The target is large ribosomal subunit protein uL23 from the Parcubacteria group.

Target sequence: MAQIAHNIKRSSQMLIKPHITERASILSEKGAYVFVASERATKRDIAHAVKELYNVTPVKVNVISVPSKRRIGRRGIRGVRPGFKKAIIFLKPGEKIDLG

Starting minibinder: SEDEEEELWFFFEAFASLLDHYIDYYADGSPRIKRLLRKLMRIKEEIMRAINRLAREGFRPRTVRRIRRLIREGDEILKEIAREAQ

A model of the two together, with the target as the first chain:
């Protein structure tokens, strides 16, 4: 009997979560919004996800890759923080997204 | 800490990108707005040079304070552009 594994949920979600910090609020007041995105996400993926989730079309999307980094604990145990992307979504000045 | 430095680095670059967004969005504005955009361009250039210094020399407090000052100056100009565009 063949088992078929479906990973549909993860393949459809390139935009992971809003990045809400005190500093990010300064940007959002000016129409710039920060999101955490999959390392695999492109600018097009992110713009599409924002349009679907928030019903706005970004004027511009900037993406900054945050590389993975190695971590060594006190006992020499090695670990890795996975890489990811931070996206900056620019809207028309004055246009807003309700993040909650 | 290294995590705090990553967040500051991201924020400094994000703010510089916000200045670019305003420069592009208001490029065809009034003569008054165009003068404000030239000020933003200078501020962005200074921020980028200071960010490059952070990359080469680390997060020296003097360089961080300079970038924070430049961000405050840039934010005031962004507010002024918004008022002029209304």
């Amino acid at each position: 009997m063949a088992q078929i594994a479906h990973n549909i949920k993860r393949s459809s979600q390139m935009l992971i979560k809003p990045h809400i910090t005190e500093r990010a609020s300064i940007l959002s007041e000016k129409g710039a919004y920060v999101f955490v995105a999959s390392e695999r996400a492109t600018k097009r993926d992110i713009a599409h996800a924002v349009k679907e989730l928030y019903n706005v079309t970004p004027v511009k999307v900037n993406v900054i890759s945050v590389p993975s980094k190695r971590r060594i604990g006190r006992r020499g145990i090695r670990g890795v923080r996975p890489g990811f992307k931070k996206a900056i979504i620019f809207l028309k000045p004055g246009e807003k997204i309700d993040l909650g | 800490s290294e995590d705090e430095e990553e967040e500051l680095w991201f924020f400094f670059e994000a703010f510089a990108s916000l200045l670019d967004h305003y420069i592009d969005y208001y490029a065809d504005g009034s003569p008054r707005i165009k003068r404000l955009l030239r000020k933003l361009m200078r501020i962005k250039e200074e921020i980028m040079r200071a960010i490059n210094r952070l990359a080469r020399e680390g997060f020296r407090p003097r360089t961080v304070r300079r970038i924070r000052r430049l961000i405050r100056e840039g934010d005031e100009i962004l507010k002024e552009i918004a008022r002029e565009a209304q």

All structures and outcomes here are computed predictions of the binding interface, not measurements.

Q: With the starting design as the incumbent, what do E4W and H21M in helix 1 do?

A: Predicted binding is greatly reduced. Position 4 makes no lasting contact either way. Met21 keeps target Phe90 and reaches Pro93, but loses histidine's contact with Val59 and hydrogen bond to the Leu91 backbone, plausibly a poor trade.

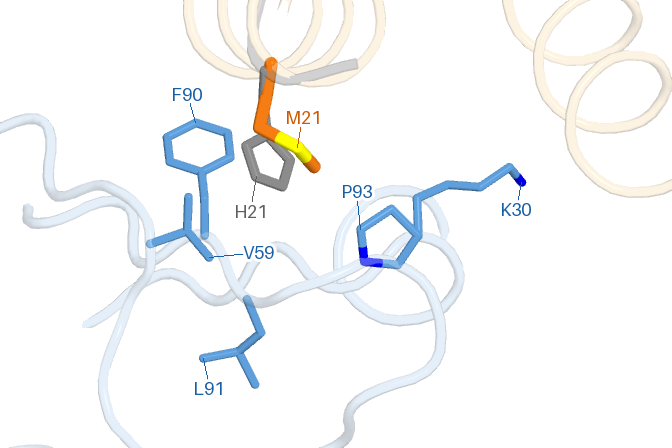
H21M near target Val59, Phe90 and Leu91, with the old side chain gray, the new one orange and target residues blue. Each close-up shows one of several predicted models, with close polar atoms joined by dashes; only those that persist from model to model count as bonds in the text.

Q: How do A55R in helix 2 and A82L in helix 3 fare?

A: The mutant scores above the start and becomes the incumbent. Position 55 stays off the interface, while Leu82 reaches target Pro93, a nonpolar contact alanine lacked and the likelier contributor. Binder Tyr22 also gains a hydrogen bond to the target's Lys30 backbone.

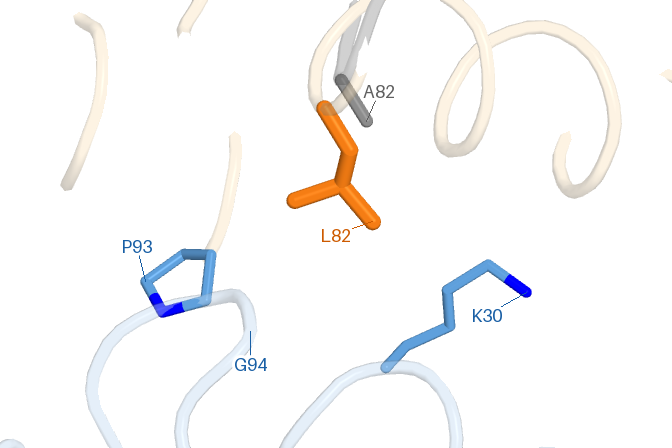
A82L near target Lys30, Pro93 and Gly94.

Q: What follows from F10I, L18F, D24E and Y26H in helix 1?

A: Computed binding goes down sharply. Ile10 gains target Val66 but loses Val34, Ile64 and Ile88; Phe18 loses Leu27, and His26 leaves Pro93. Position 24 only grazes the target either way. Poorer nonpolar fit is a likely cause.

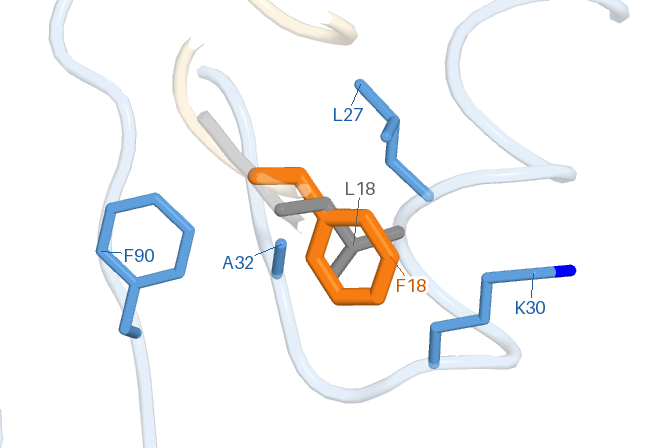
L18F near target Leu27, Lys30 and Phe90.

Q: What about E2Y, F11D and H21W in helix 1, with K79Y in helix 3?

A: The mutant comes out far behind in the prediction. Asp11 loses target Ile26 and Leu27, greasy residues ill suited to a carboxylate. Trp21 preserves histidine's contacts and adds target Lys60, Tyr2 leans on Lys69, and Tyr79 only brushes Lys30, leaving position 11 the main suspect.

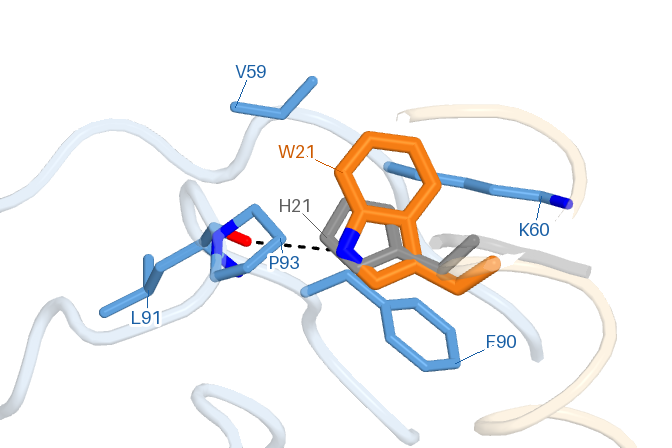
H21W near target Val59, Lys60 and Phe90.

Q: How does helix 1 take E7D, L8I, H21Y and Y26E?

A: This set is expected to hurt. Asp7 adds a salt bridge to target Arg23, but Ile8 largely withdraws from that arginine, Tyr21 loses Val59 and Glu26 loses Pro93. Binder Leu82 leaves that proline too. Lost packing seems to outweigh added charge pairing.

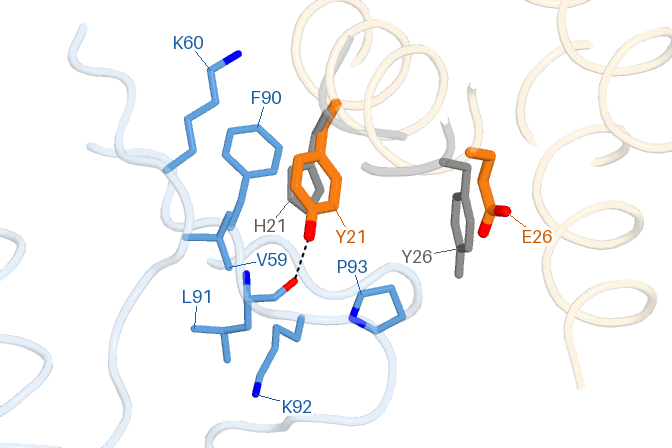
H21Y and Y26E near target Val59, Phe90 and Pro93.

Q: What happens with L37A in helix 2 and I77V, K79Q and R83E in helix 3?

A: Predicted binding is much reduced. Only Gln79 engages the target, hydrogen-bonding to Lys30. Yet binder Ser17, His21 and Tyr22 each lose an interaction, so shrinking Leu37 and Ile77 may weaken the bundle's support for helix 1.

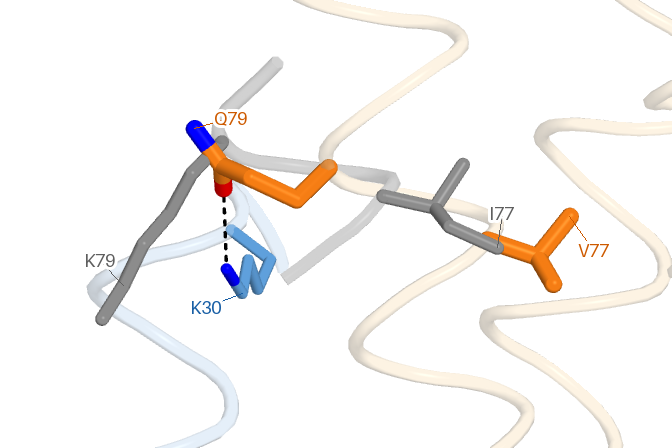
K79Q and I77V with target Lys30.

Q: How do E6M, F10Y and F11S in helix 1 fare with R68L in helix 3?

A: They score far below the incumbent. Met6 forfeits a salt bridge to target Arg81, Tyr10 trades Val34 and Ile88 for Val66, and little Ser11 loses Ile26 and Leu27. Leu68 removes a positive charge near target Arg23, evidently without compensating.

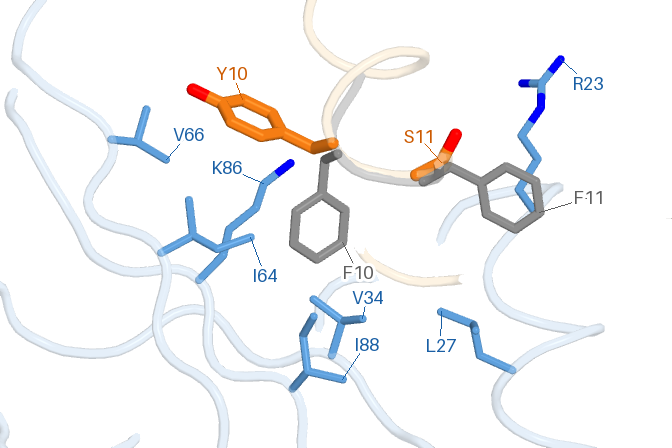
F10Y and F11S near target Leu27, Val34 and Ile88.

Q: What if only F10L and F11Y are made in helix 1?

A: Computed binding goes down. Leu10 loses target Val34 and Ile88, and Tyr11 loses Ile26. Even these conservative replacements cost contacts, suggesting that phenylalanine's shape matters at one or both sites.

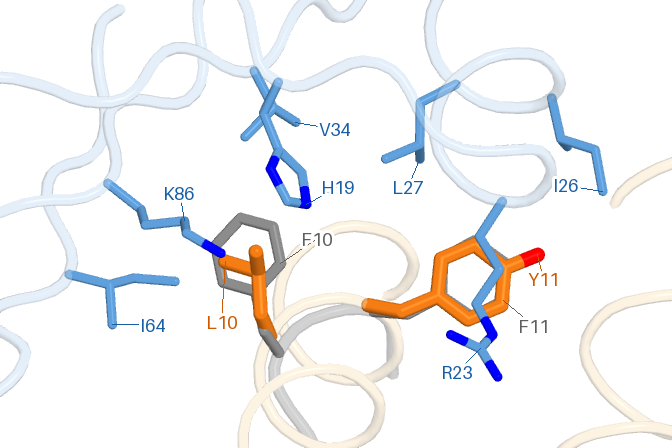
F10L and F11Y near target Ile26, Leu27 and Val34.

Q: What do E7D, F10L, A14G and D24N do in helix 1?

A: The mutant comes out behind in the prediction. Asp7 switches its salt bridge from target Lys86 to Arg23, Leu10 loses Val34 and Ile64, and Asn24 drifts from Lys60. Gly14 gives up alanine's packing against target Leu27 and may also loosen the helix.

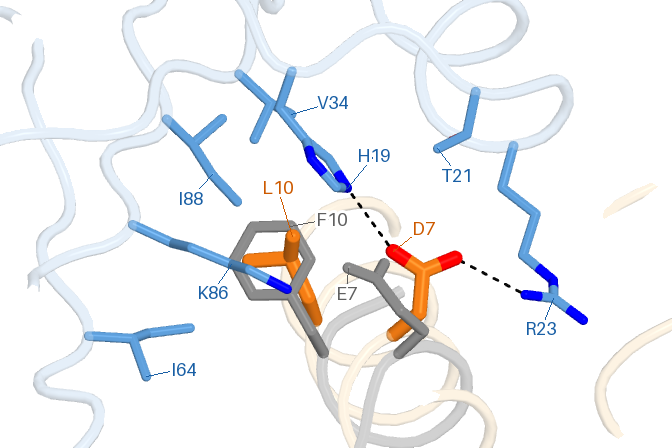
F10L and E7D near target Arg23, Val34 and Lys86.

Q: How do D75S and L78Q in helix 3 compare?

A: Predicted binding is essentially unchanged. Ser75 drops the salt bridge to target Lys30, while Gln78 rests against that lysine as leucine did. The bridge appears dispensable, though binder Phe15 and Leu18 gain contacts that could mask a cost.

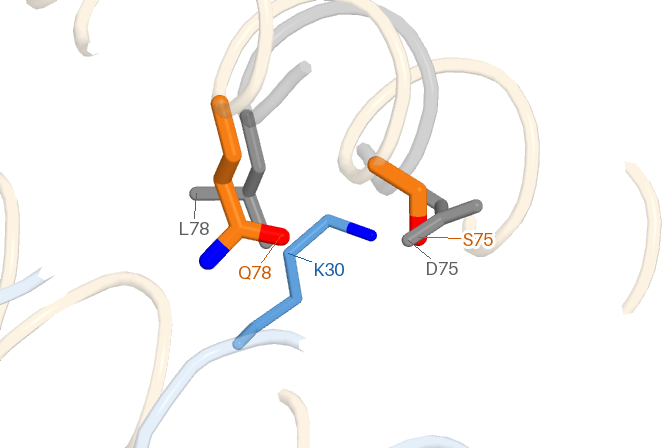
L78Q and D75S beside target Lys30.

Q: What about E7I in helix 1 with D75E in helix 3?

A: The pair is expected to hurt badly, and the binder cannot be placed reliably. Isoleucine can reproduce neither Glu7's hydrogen bond to target His19 nor its salt bridge to Lys86. That seems more disruptive than lengthening the acid at 75, but no dependable contacts confirm it.

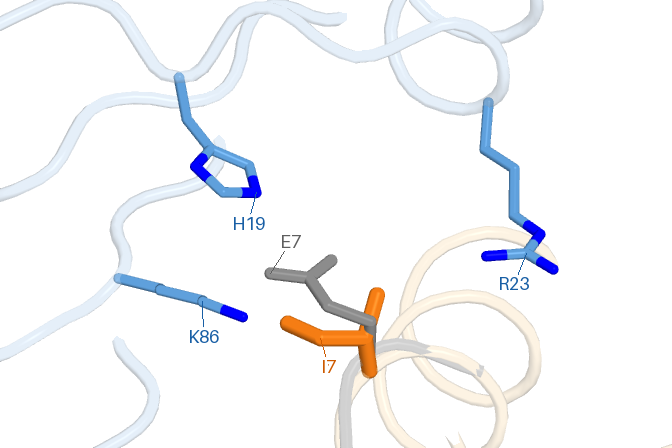
E7I laid onto the earlier design's pose, near target His19, Arg23 and Lys86.

Q: What comes of E6K, A14L and L18F in helix 1, plus L82M in helix 3?

A: The mutant scores far below the incumbent, with an uncertain binding position. Lys6 reverses a charge that paired with target Arg81, and larger residues at 14 and 18 might crowd Leu27. Met82 replaces a partner of target Pro93. The cause remains open.

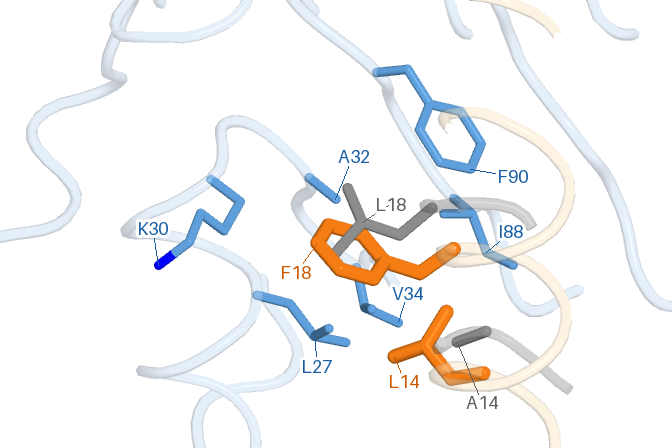
L18F and A14L near target Leu27, Ile88 and Phe90.

Q: How do L78M and K79Q in helix 3 fare?

A: Computed binding holds about level. Met78 takes over leucine's contact with target Lys30, and Gln79 settles closer to it. Position 78 appears tolerant, perhaps because several side chains can lie along lysine's flexible stem.

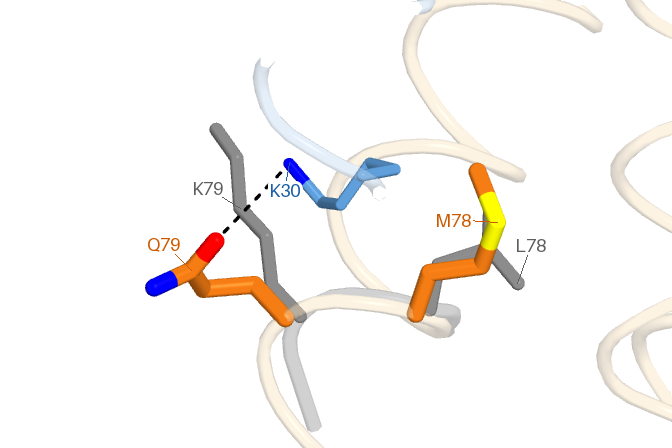
L78M and K79Q beside target Lys30.

Q: What follows from Y25W in helix 1 with R68Y, D75R and K79Q in helix 3?

A: Predicted binding is improved, and this mutant becomes the incumbent. The larger Trp25 keeps target Lys92 and Pro93 and adds Val59. Tyr68 replaces likely repulsion from target Arg23 with a hydrogen bond. Arg75 leaves target Lys30 to pair with Glu29 and lie against Ile26, while Gln79 hydrogen-bonds to Lys30. No single replacement can be credited.

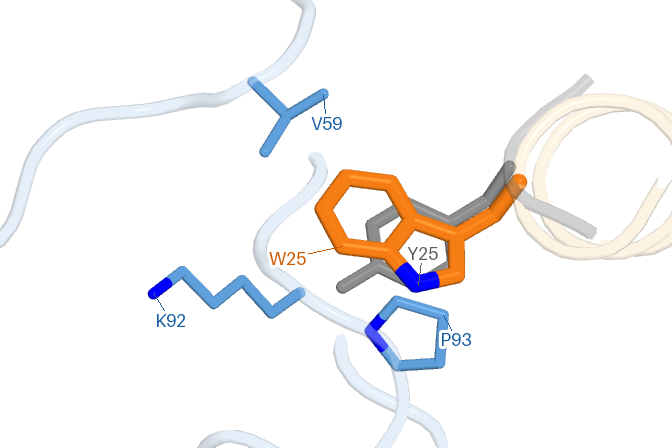
Y25W near target Val59, Lys92 and Pro93.

Q: What do D3E, L8F and Y22E in helix 1 do alongside R75K in helix 3?

A: Computed binding goes down steeply, with no trustworthy placement. Glu3 and Lys75 keep their charges, while Phe8 adds bulk where leucine met target Arg23. Glu22 removes a ring that touched target Lys30 and Pro93, a plausible but unconfirmed cause.

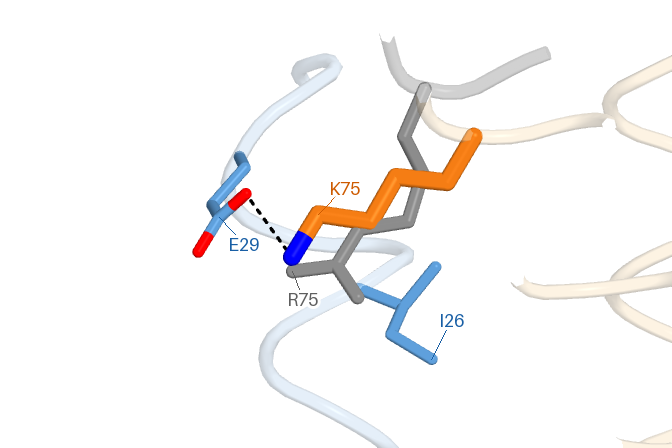
R75K near target Ile26 and Glu29.

Q: How about E4D, L8E and F15V in helix 1, with Y68W in helix 3?

A: The mutant falls far behind in the prediction. Glu8 gains a salt bridge to target Arg23, but the shorter Asp4 loses one and Trp68 loses tyrosine's hydrogen bond there. Val15 scarcely reaches target Leu27, and binder Leu18 and Arg75 shed contacts too.

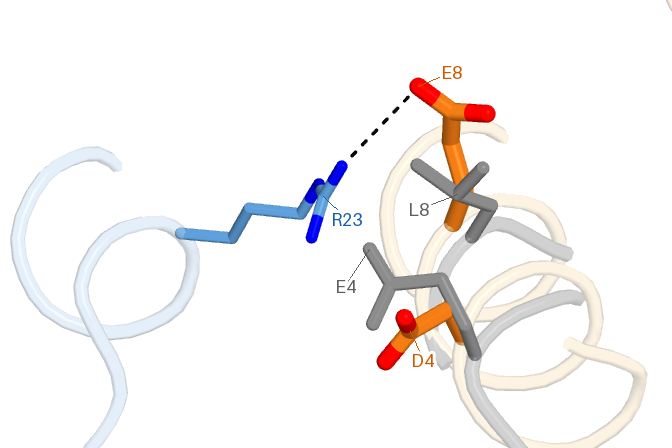
L8E and E4D beside target Arg23.

Q: What happens with L8I, F11L and L18K in helix 1 and L82D in helix 3?

A: Predicted binding is greatly reduced, and the binder docks differently. Ile8 and Leu11 leave the interface, Lys18 moves to target Val66, and Asp82 pairs with Arg71 and Arg81. Putting charges at two nonpolar contact sites probably helps undo the original arrangement.

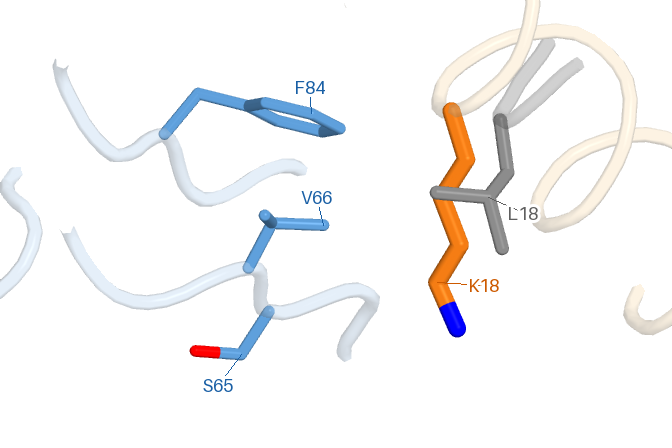
L18K with the old binder laid onto the new pose, near target Ser65, Val66 and Phe84.

Q: How do E4Q and F15I in helix 1 fare?

A: They score far below the incumbent. Neutral Gln4 loses the salt bridge to target Arg23. Ile15 still touches target Leu27, but binder Leu18, Tyr22 and Arg75 each lose a contact, hinting that Phe15 may help seat its neighbors.

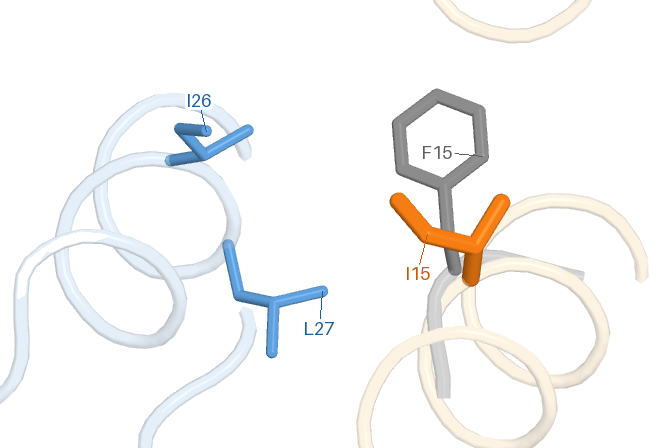
F15I near target Ile26 and Leu27.

Q: What do E7Y and L8V do in helix 1?

A: They are expected to hurt considerably. Tyr7 lies against target His19 and Arg23 and hydrogen-bonds to Thr21, but loses glutamate's bonds to His19 and Lys86. The shorter Val8 hardly reaches target Arg23. This basic patch seems to prefer an acid at 7.

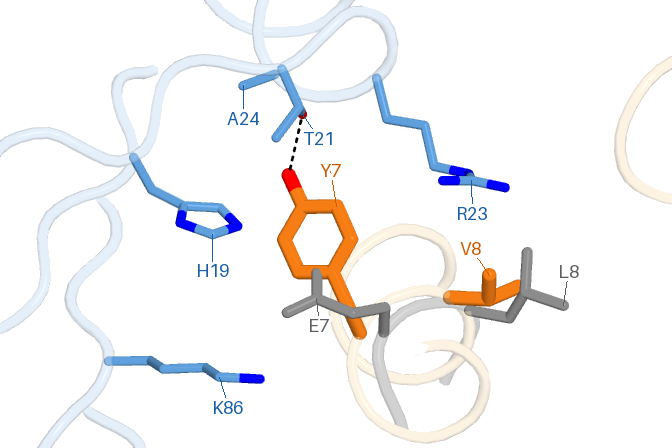
E7Y and L8V near target His19, Thr21, Arg23 and Lys86.

The best design carries Y25W, A55R, R68Y, D75R, K79Q and A82L, and its predicted binding is far above the start's, with a confidently modelled interface.

Final sequence: SEDEEEELWFFFEAFASLLDHYIDWYADGSPRIKRLLRKLMRIKEEIMRAINRLRREGFRPRTVRRIYRLIREGREILQEILREAQ

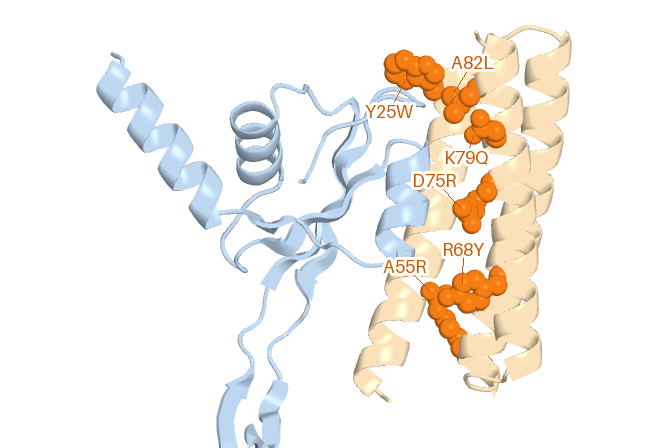
The final complex, with the target pale blue, the binder pale orange and side chains differing from the start as orange spheres.

Although every mutant combined replacements, the predictions favor a recognizable pattern. Helix 1 supplies a nonpolar center: Phe10 against target Val34, Ile64 and Ile88, and Phe11, Phe15, small Ala14 and Leu18 around target Leu27. At one end, binder acids at 3, 4 and 7 meet target Lys69, Arg23 and Lys86, with Leu8 along Arg23. At the other, His21 bonds to the target's Leu91 backbone, while aromatics at 22, 25 and 26 surround Pro93.

In helix 3, the predictions favor Leu82 against target Pro93 and the combination of Tyr68, Arg75 and Gln79 facing target Arg23, Glu29 and Lys30; position 78 is forgiving. They disfavor replacing the central phenylalanines, charging nonpolar contact sites, removing the acid at 7 and, more tentatively, shrinking hydrophobic residues away from the interface.